Designing a minibinder for a NIPSNAP domain protein

How can a binder cover exposed valine, leucine and proline while accommodating the arginine, lysine and glutamine beside them? That is the problem posed by a largely helical site on a NIPSNAP domain-containing protein from Pseudomonadota. All structures and outcomes here come from computed predictions, not from measurements of binding.

Target sequence: MIVEERMYVLHTEVNIADYMAIYTSEGLPLQREILGGFLGYFTTEIGTQNQLVHFWAYADLEERRKRREKLAAQPGWQACLVKIRPMIMTMENRILVPTAFSPWPGAAPSLAAGSGQA

Starting binder, 64 residues: GLLTPEEALEEQYKYYKPIKKKNPGPRSREEFKRQQLSDVHPGMTDEEIDNVEIDFDALDKEDN

Predicted complex (target, then binder):
Amino acid sequence: MIVEERMYVLHTEVNIADYMAIYTSEGLPLQREILGGFLGYFTTEIGTQNQLVHFWAYADLEERRKRREKLAAQPGWQACLVKIRPMIMTMENRILVPTAFSPWPGAAPSLAAGSGQA
Amino acid sequence: GLLTPEEALEEQYKYYKPIKKKNPGPRSREEFKRQQLSDVHPGMTDEEIDNVEIDFDALDKEDN
């Protein structure tokens, strides 16, 4: 099981609330449905300003590839990205491997468990 | 369905223009194409993105 951390910094002139209004109405529902392993979405209180940090679980990199490809094929996701991508100044990600003592959300689906043979 | 790379860039540029006036993010029009299109139309190579043609001068004259 892997966890993807994604870190965005918005342009100084962008109000984070404007980003969030579009993202939560147009993008997040599609992401949660299609990516399946939503763990959390955060703003930075102290440190880098206008920063968003969010986390997604996958069974492995191949499941990540397949689910992200499916998301990219959604016209609604593309319409959301057209609006919000220009607001983002920098984008970074990391693929993390949970330690044995990490408190894993017990209901986080794997592709194998969620898809079966369907 | 999906927008073409040209349609996507043209639409994205409308949302980018107001931001650019106060905080010009990408240093060039080519940098804008690469940064924006890679996520909106994933799977394109840098060469394919560079070959996408849009009329930035015409878009700069338009109001949103």
């Amino acid at each position: 099981m892997i966890v993807e951390e994604r870190m965005y910094v918005l342009h100084t002139e962008v109000n984070i609330a404007d980003y969030m209004a579009i993202y939560t109405s147009e993008g997040l529902p599609l992401q949660r449905e299609i990516l399946g392993g939503f763990l959390g979405y955060f703003t930075t209180e102290i440190g880098t300003q206008n920063q968003l940090v969010h986390f997604w679980a996958y069974a492995d990199l191949e499941e990540r590839r397949k689910r992200r490809e499916k998301l990219a094929a959604q016209p609604g996701w593309q319409a959301c990205l057209v609006k919000i991508r220009p607001m983002i100044m920098t984008m970074e990600n990391r693929i993390l491997v949970p330690t044995a003592f990490s408190p894993w959300p017990g209901a986080a689906p794997s592709l194998a468990a969620g898809s079966g043979q369907a | 369905g999906l927008l073409t790379p040209e349609e996507a860039l043209e639409e994205q540029y409308k949302y980018y223009k107001p931001i650019k006036k106060k905080n010009p993010g990408p240093r060039s029009r080519e940098e804008f194409k690469r940064q924006q299109l890679s996520d909106v139309h994933p799977g394109m190579t840098d060469e394919e993105i560079d070959n996408v043609e849009i009329d930035f001068d015409a878009l700069d004259k338009e109001d949103n």

Each trial makes substitutions in the binder and is compared with the template, the best design so far.

Trial 1. What follows from Q35N and H41F, where binder Gln35 hydrogen-bonds through its backbone to target Arg85 and binder His41 grazes target Gln78? Result: The ranking is essentially unchanged, and the template stays. Both new residues reproduce the old contacts, which may explain the tie.

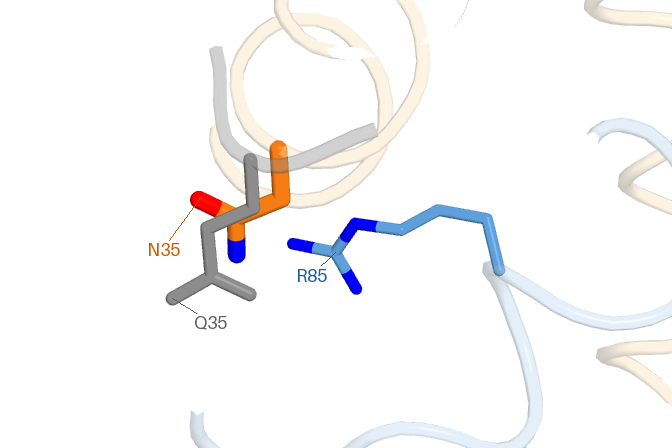
Q35N beside target Arg85, with the old side chain gray, the new one orange and the target blue. Each close-up shows one of several predicted models, with close polar atoms joined by dashes; only those that persist from model to model count as bonds in the text.

Trial 2. What if Q35N, at the same Arg85 contact, comes with Q12G, removing a first-helix side chain that rests on target Val82 and Pro86? Result: The design ranks better and becomes the template. Gly12 only brushes those residues, while Asn35 lies against Arg85. Binder Leu3, Tyr15 and Phe32 gain packing on target Val82, Ile22 and Pro86 respectively, though binder Gln36 leaves Arg85. Glycine may let its neighbours settle differently, but it is not tested alone.

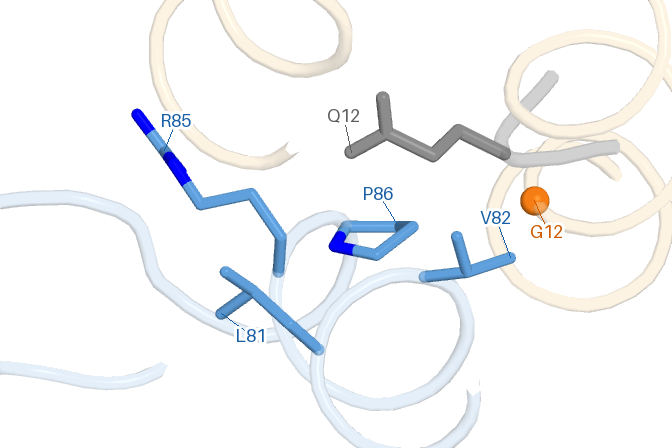
Q12G near target Leu81, Val82, Arg85 and Pro86.

Trial 3. Binder Leu3 touches target Gln78 and Val82, and binder Asp39 forms a salt bridge with target Arg85. How do L3F and D39G fare? Result: They rank far worse, with no reliable binding arrangement. Losing the charge pair is a plausible cause, though the bulkier phenylalanine may also fit poorly.

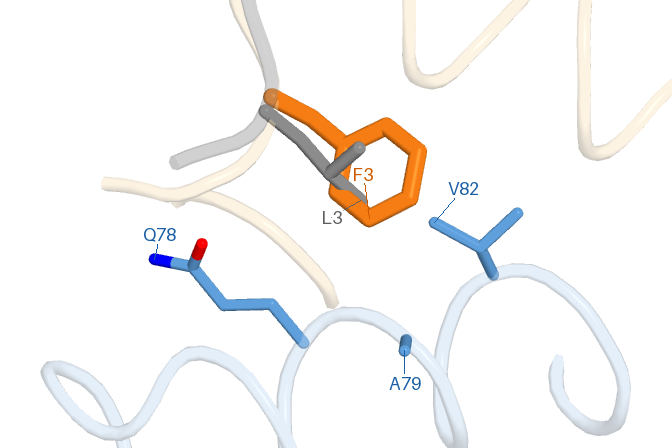
L3F near target Gln78, Ala79 and Val82.

Trial 4. What do A8M and Y15D do, when binder Ala8 skims target Val82 and binder Tyr15 covers target Ile22, Lys83 and Pro86? Result: The pair is predicted to impair binding severely, and the binder cannot be placed with confidence. Aspartate probably cannot replace a ring against nonpolar surface, and methionine may add crowding.

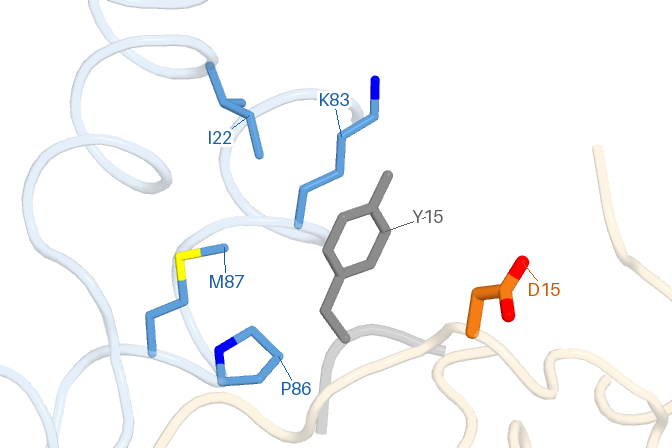
Y15D overlaid on the template's pose, near target Ile22, Lys83 and Pro86.

Trial 5. Binder Glu11 leans on target Val82, while binder Glu48 and Ile54 lack lasting target contacts. What comes of E11I, E48D and I54F? Result: This variant ranks far worse and yields no dependable complex. Isoleucine branches close to the backbone and may suit the first helix poorly, or the other substitutions may disturb the fold.

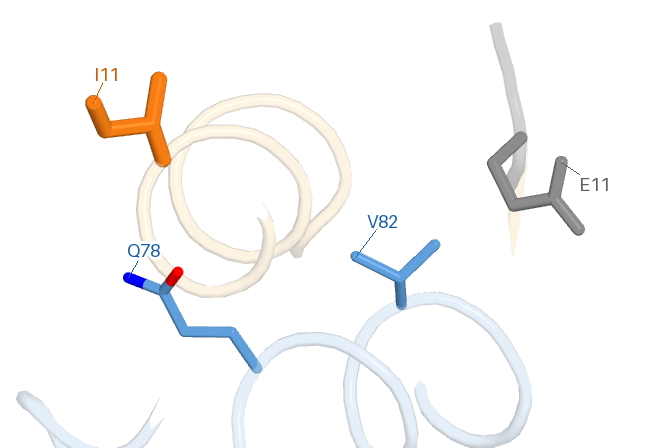
E11I overlaid on the template's pose, near target Gln78 and Val82.

Trial 6. Binder Leu2 meets target Pro75, and binder Gln36 touches target Pro86 and hydrogen-bonds to the backbone of target Val82. How do L2K and Q36V compare? Result: They rank far worse, leaving the binder's position uncertain. Valine cannot make that hydrogen bond and may be too short to compensate by packing, although the lysine could also be responsible.

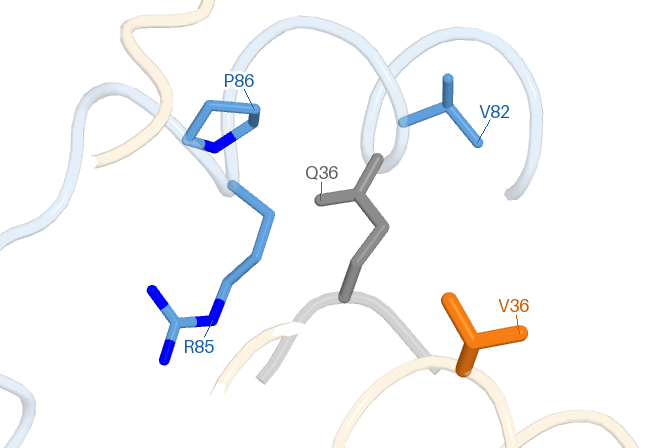
Q36V overlaid on the template's pose, near target Val82, Arg85 and Pro86.

Trial 7. What about A8L, N35W and D39Q, with binder Ala8 grazing target Val82 and binder Asn35 and Asp39 against target Arg85? Result: Binding is predicted to be greatly impaired, and no convincing complex emerges. Like glycine in trial 3, glutamine lacks the charge for the salt bridge, a possible shared cause. The two bulkier residues may also interfere.

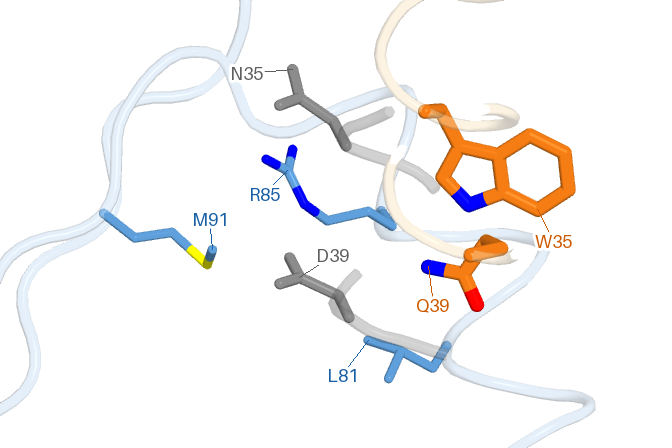
N35W and D39Q overlaid on the template's pose, near target Leu81, Arg85 and Met91.

Trial 8. Binder Tyr15 and Phe32 share target Pro86, and binder His41 brushes target Gln78. Where do Y15G, F32L and H41L leave the design? Result: It ranks far worse, without a trustworthy placement. Removing two aromatic rings probably strips much of the cover from Pro86.

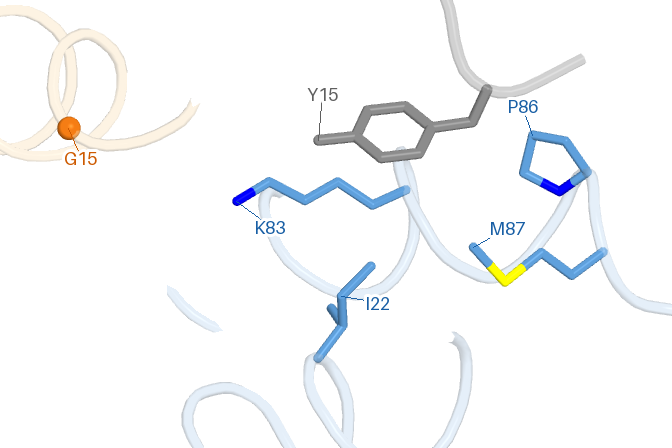
Y15G overlaid on the template's pose, near target Ile22, Lys83 and Pro86.

Trial 9. What happens with H41F and N51D, given that binder His41 only skims target Gln78 and binder Asn51 has no stable target contact? Result: The pair is predicted to improve binding and is carried forward. Phe41 packs against Gln78 and Asp51 stays off the interface, while binder Leu2 and Tyr15 lose target Pro75 and Ile22 respectively. The larger ring may cover glutamine better here, though it made no such contact in trial 1 and N51D may contribute.

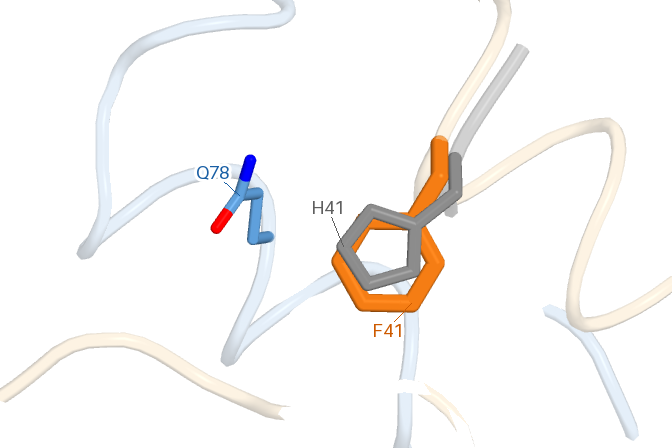
H41F beside target Gln78.

Trial 10. Binder Glu11 rests on target Val82, and binder Tyr15 on target Lys83 and Pro86. What is the effect of E11L and Y15A? Result: The design ranks far worse, and its docking is unresolved. Leucine could in principle suit valine, so suspicion falls more on the lost tyrosine ring.

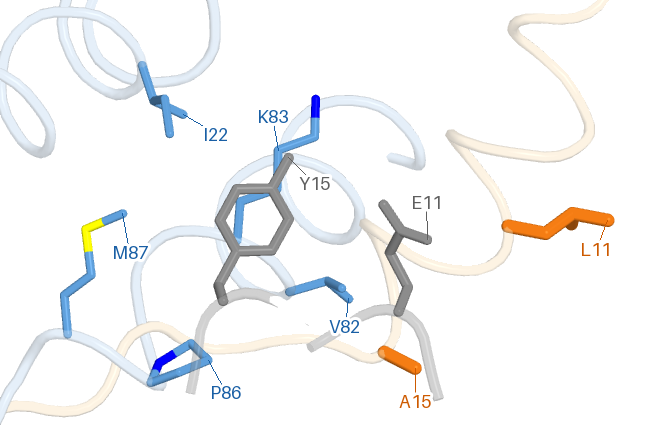
Y15A and E11L overlaid on the template's pose, near target Val82, Lys83 and Pro86.

Trial 11. Of binder Leu2, Glu11 and Arg27, only Glu11 steadily touches the target, at Val82. How do L2N, E11I and R27Q perform? Result: They are predicted to impair binding sharply, with no credible bound structure. E11I recurs from trial 5, suggesting that isoleucine fits badly here, though neither trial isolates it.

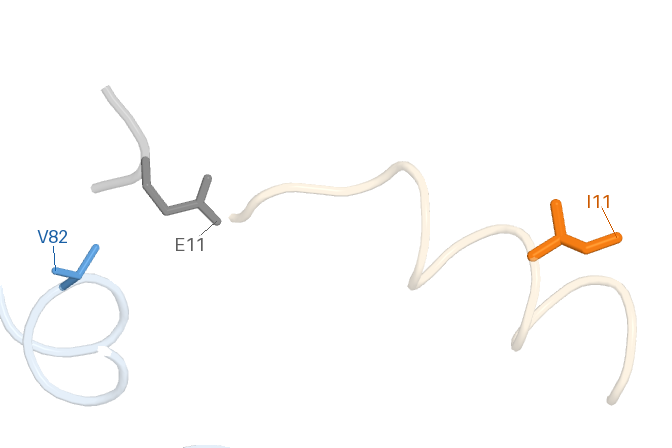
E11I overlaid on the template's pose, beside target Val82.

Trial 12. Binder Asn35 lies against target Arg85, and binder Phe41 against target Gln78. What do the charges of N35D and F41R bring? Result: The variant ranks far worse. Asp35 gains a salt bridge with Arg85, and binder Leu2 and Leu3 add contacts, but Arg41 hardly reaches Gln78. Lost ring packing, or the cost of drawing charges out of water, may outweigh those gains.

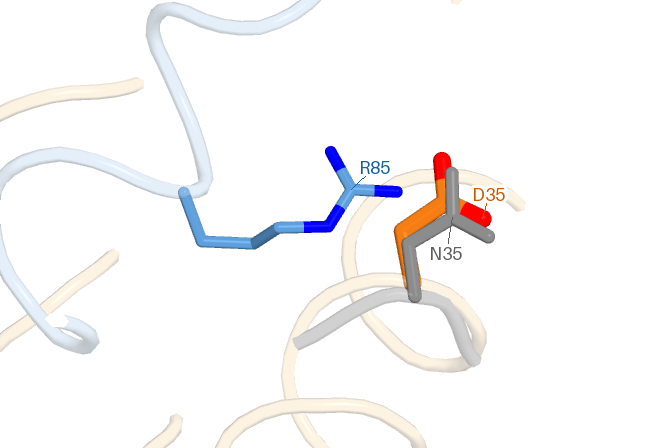
N35D beside target Arg85.

Trial 13. Neither binder Arg34 nor binder Lys61 keeps a target contact. Do R34K and K61E matter? Result: They rank far worse. The new residues also stay off the target, and binder Asn23 gains a hydrogen bond to target Glu13. The contacts do not explain the drop.

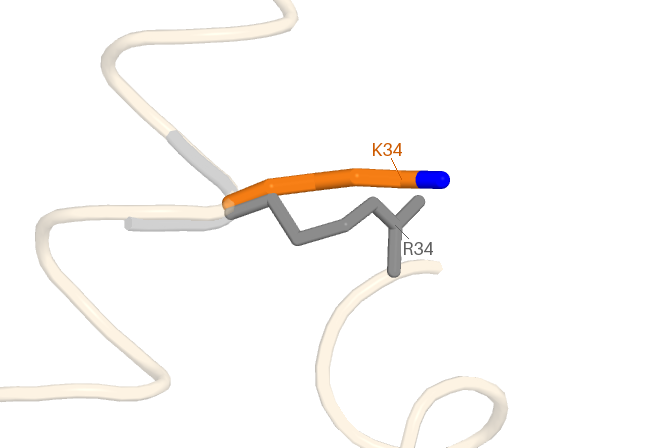
R34K, with no target residue close enough to be drawn.

Trial 14. Binder Phe32 sits on target Pro86, and binder Pro42 on target Ala72. What follows from F32Y and P42A? Result: Predicted binding is heavily impaired, and no arrangement is well supported. The added hydroxyl may be awkward to bury, or alanine may loosen a loop that proline stiffens.

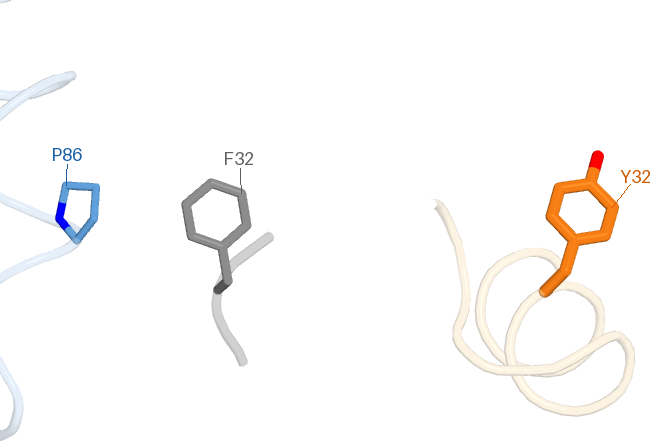
F32Y overlaid on the template's pose, beside target Pro86.

Trial 15. What if N35Q and F41H restore the starting residues where binder Asn35 and Phe41 meet target Arg85 and Gln78? Result: The design ranks far worse. Gln35 still touches Arg85, but His41 merely grazes Gln78, so lost ring packing may matter despite new contacts from binder Leu2 and Leu3. The opposite exchange was neutral in trial 1, suggesting that its value depends on the surrounding sequence.

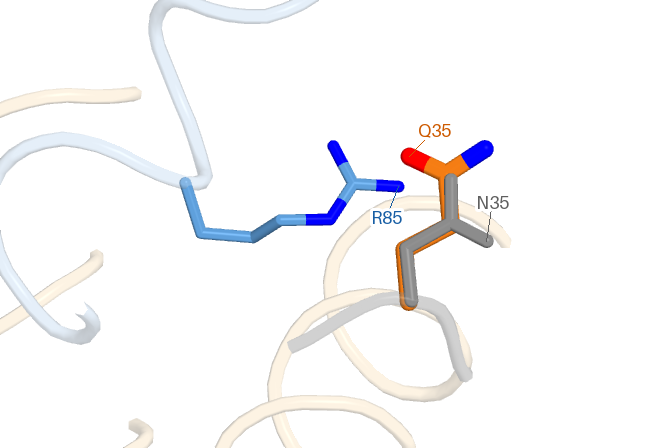
N35Q beside target Arg85.

Trial 16. Binder Tyr15 contacts target Lys83 and Pro86, and binder Ile19 contacts target His11, Glu13 and Val14. How do Y15F and I19A fare? Result: They rank far worse, giving no reliable complex. Alanine probably falls short of that target loop, although loss of the tyrosine hydroxyl could also count.

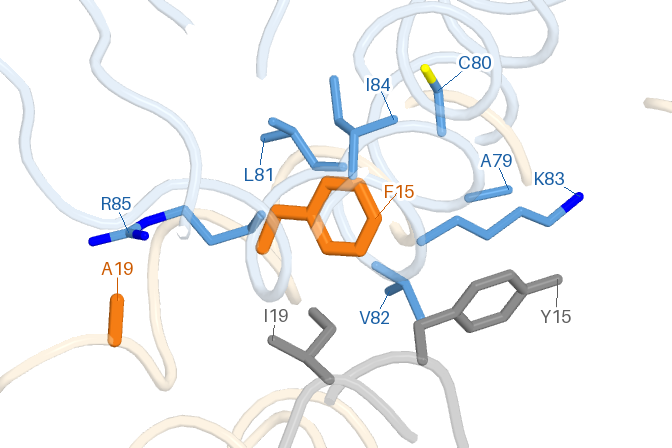
I19A and Y15F overlaid on the template's pose, with target Ala79 through Arg85.

Trial 17. Binder Gln36 hydrogen-bonds to the backbone of target Val82 and touches target Pro86, while binder Leu2 and Pro26 lack steady target contacts. What do L2N, P26S and Q36L do? Result: The design ranks far better and becomes the template. Leu36 packs against target Val82, Arg85 and Pro86, Asn2 hydrogen-bonds to target Gln78 and the backbone of target Ala73, and Ser26 stays off the interface. Binder Asn23 engages target Glu13, while binder Arg27 approaches the like-charged Arg85. Leucine, longer and more helix-friendly than the valine of trial 6, may repay the lost hydrogen bond with nonpolar contact, but the three substitutions cannot be credited separately.

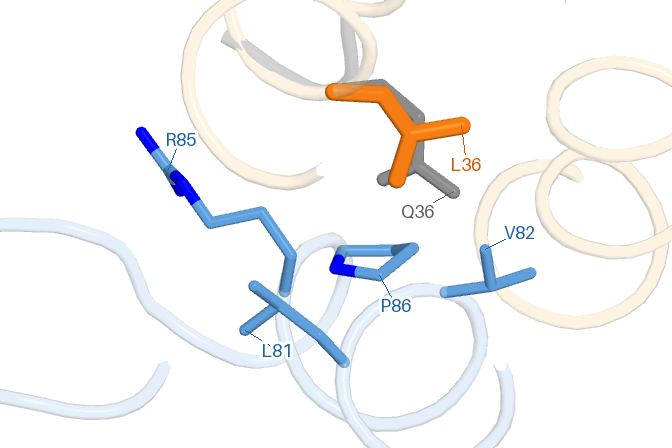
Q36L near target Leu81, Val82, Arg85 and Pro86.

The best design comes from trial 17 and carries L2N, Q12G, P26S, Q35N, Q36L, H41F and N51D. It ranks far better than the start, and its interface is predicted with confidence.

Final binder: GNLTPEEALEEGYKYYKPIKKKNPGSRSREEFKRNLLSDVFPGMTDEEIDDVEIDFDALDKEDN

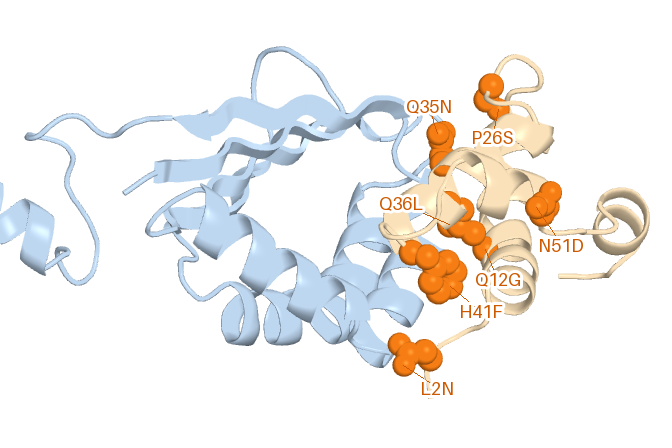
The final complex, with the target pale blue, the binder pale orange and side chains that differ from the start as orange spheres.

What does this target want? The predictions favor nonpolar and aromatic cover across target Val82 and Pro86, supplied by binder Tyr15, Phe32, Leu36 and Val40, with Glu11 alongside and glycine at position 12. At target Arg85 they favor the binder's acidic Asp39 beside a small, neutral Asn35. Target Gln78 takes a ring from binder Phe41 and a hydrogen bond from binder Asn2. At the edges, nonpolar binder Ile19 meets target His11, Val14 and Met87, binder Pro42 meets target Ala72, and binder Arg27 hydrogen-bonds to the backbone of target Ile88 and Met89.

Since every trial combines substitutions, the cautions are inferences. The predictions disfavor shrinking binder Tyr15 or Ile19, neutralizing Asp39, placing isoleucine at position 11 or valine at 36, and exchanging Phe41 for a polar residue. They favor keeping the nonpolar patch covered and the existing salt bridge intact over simply adding charge pairs.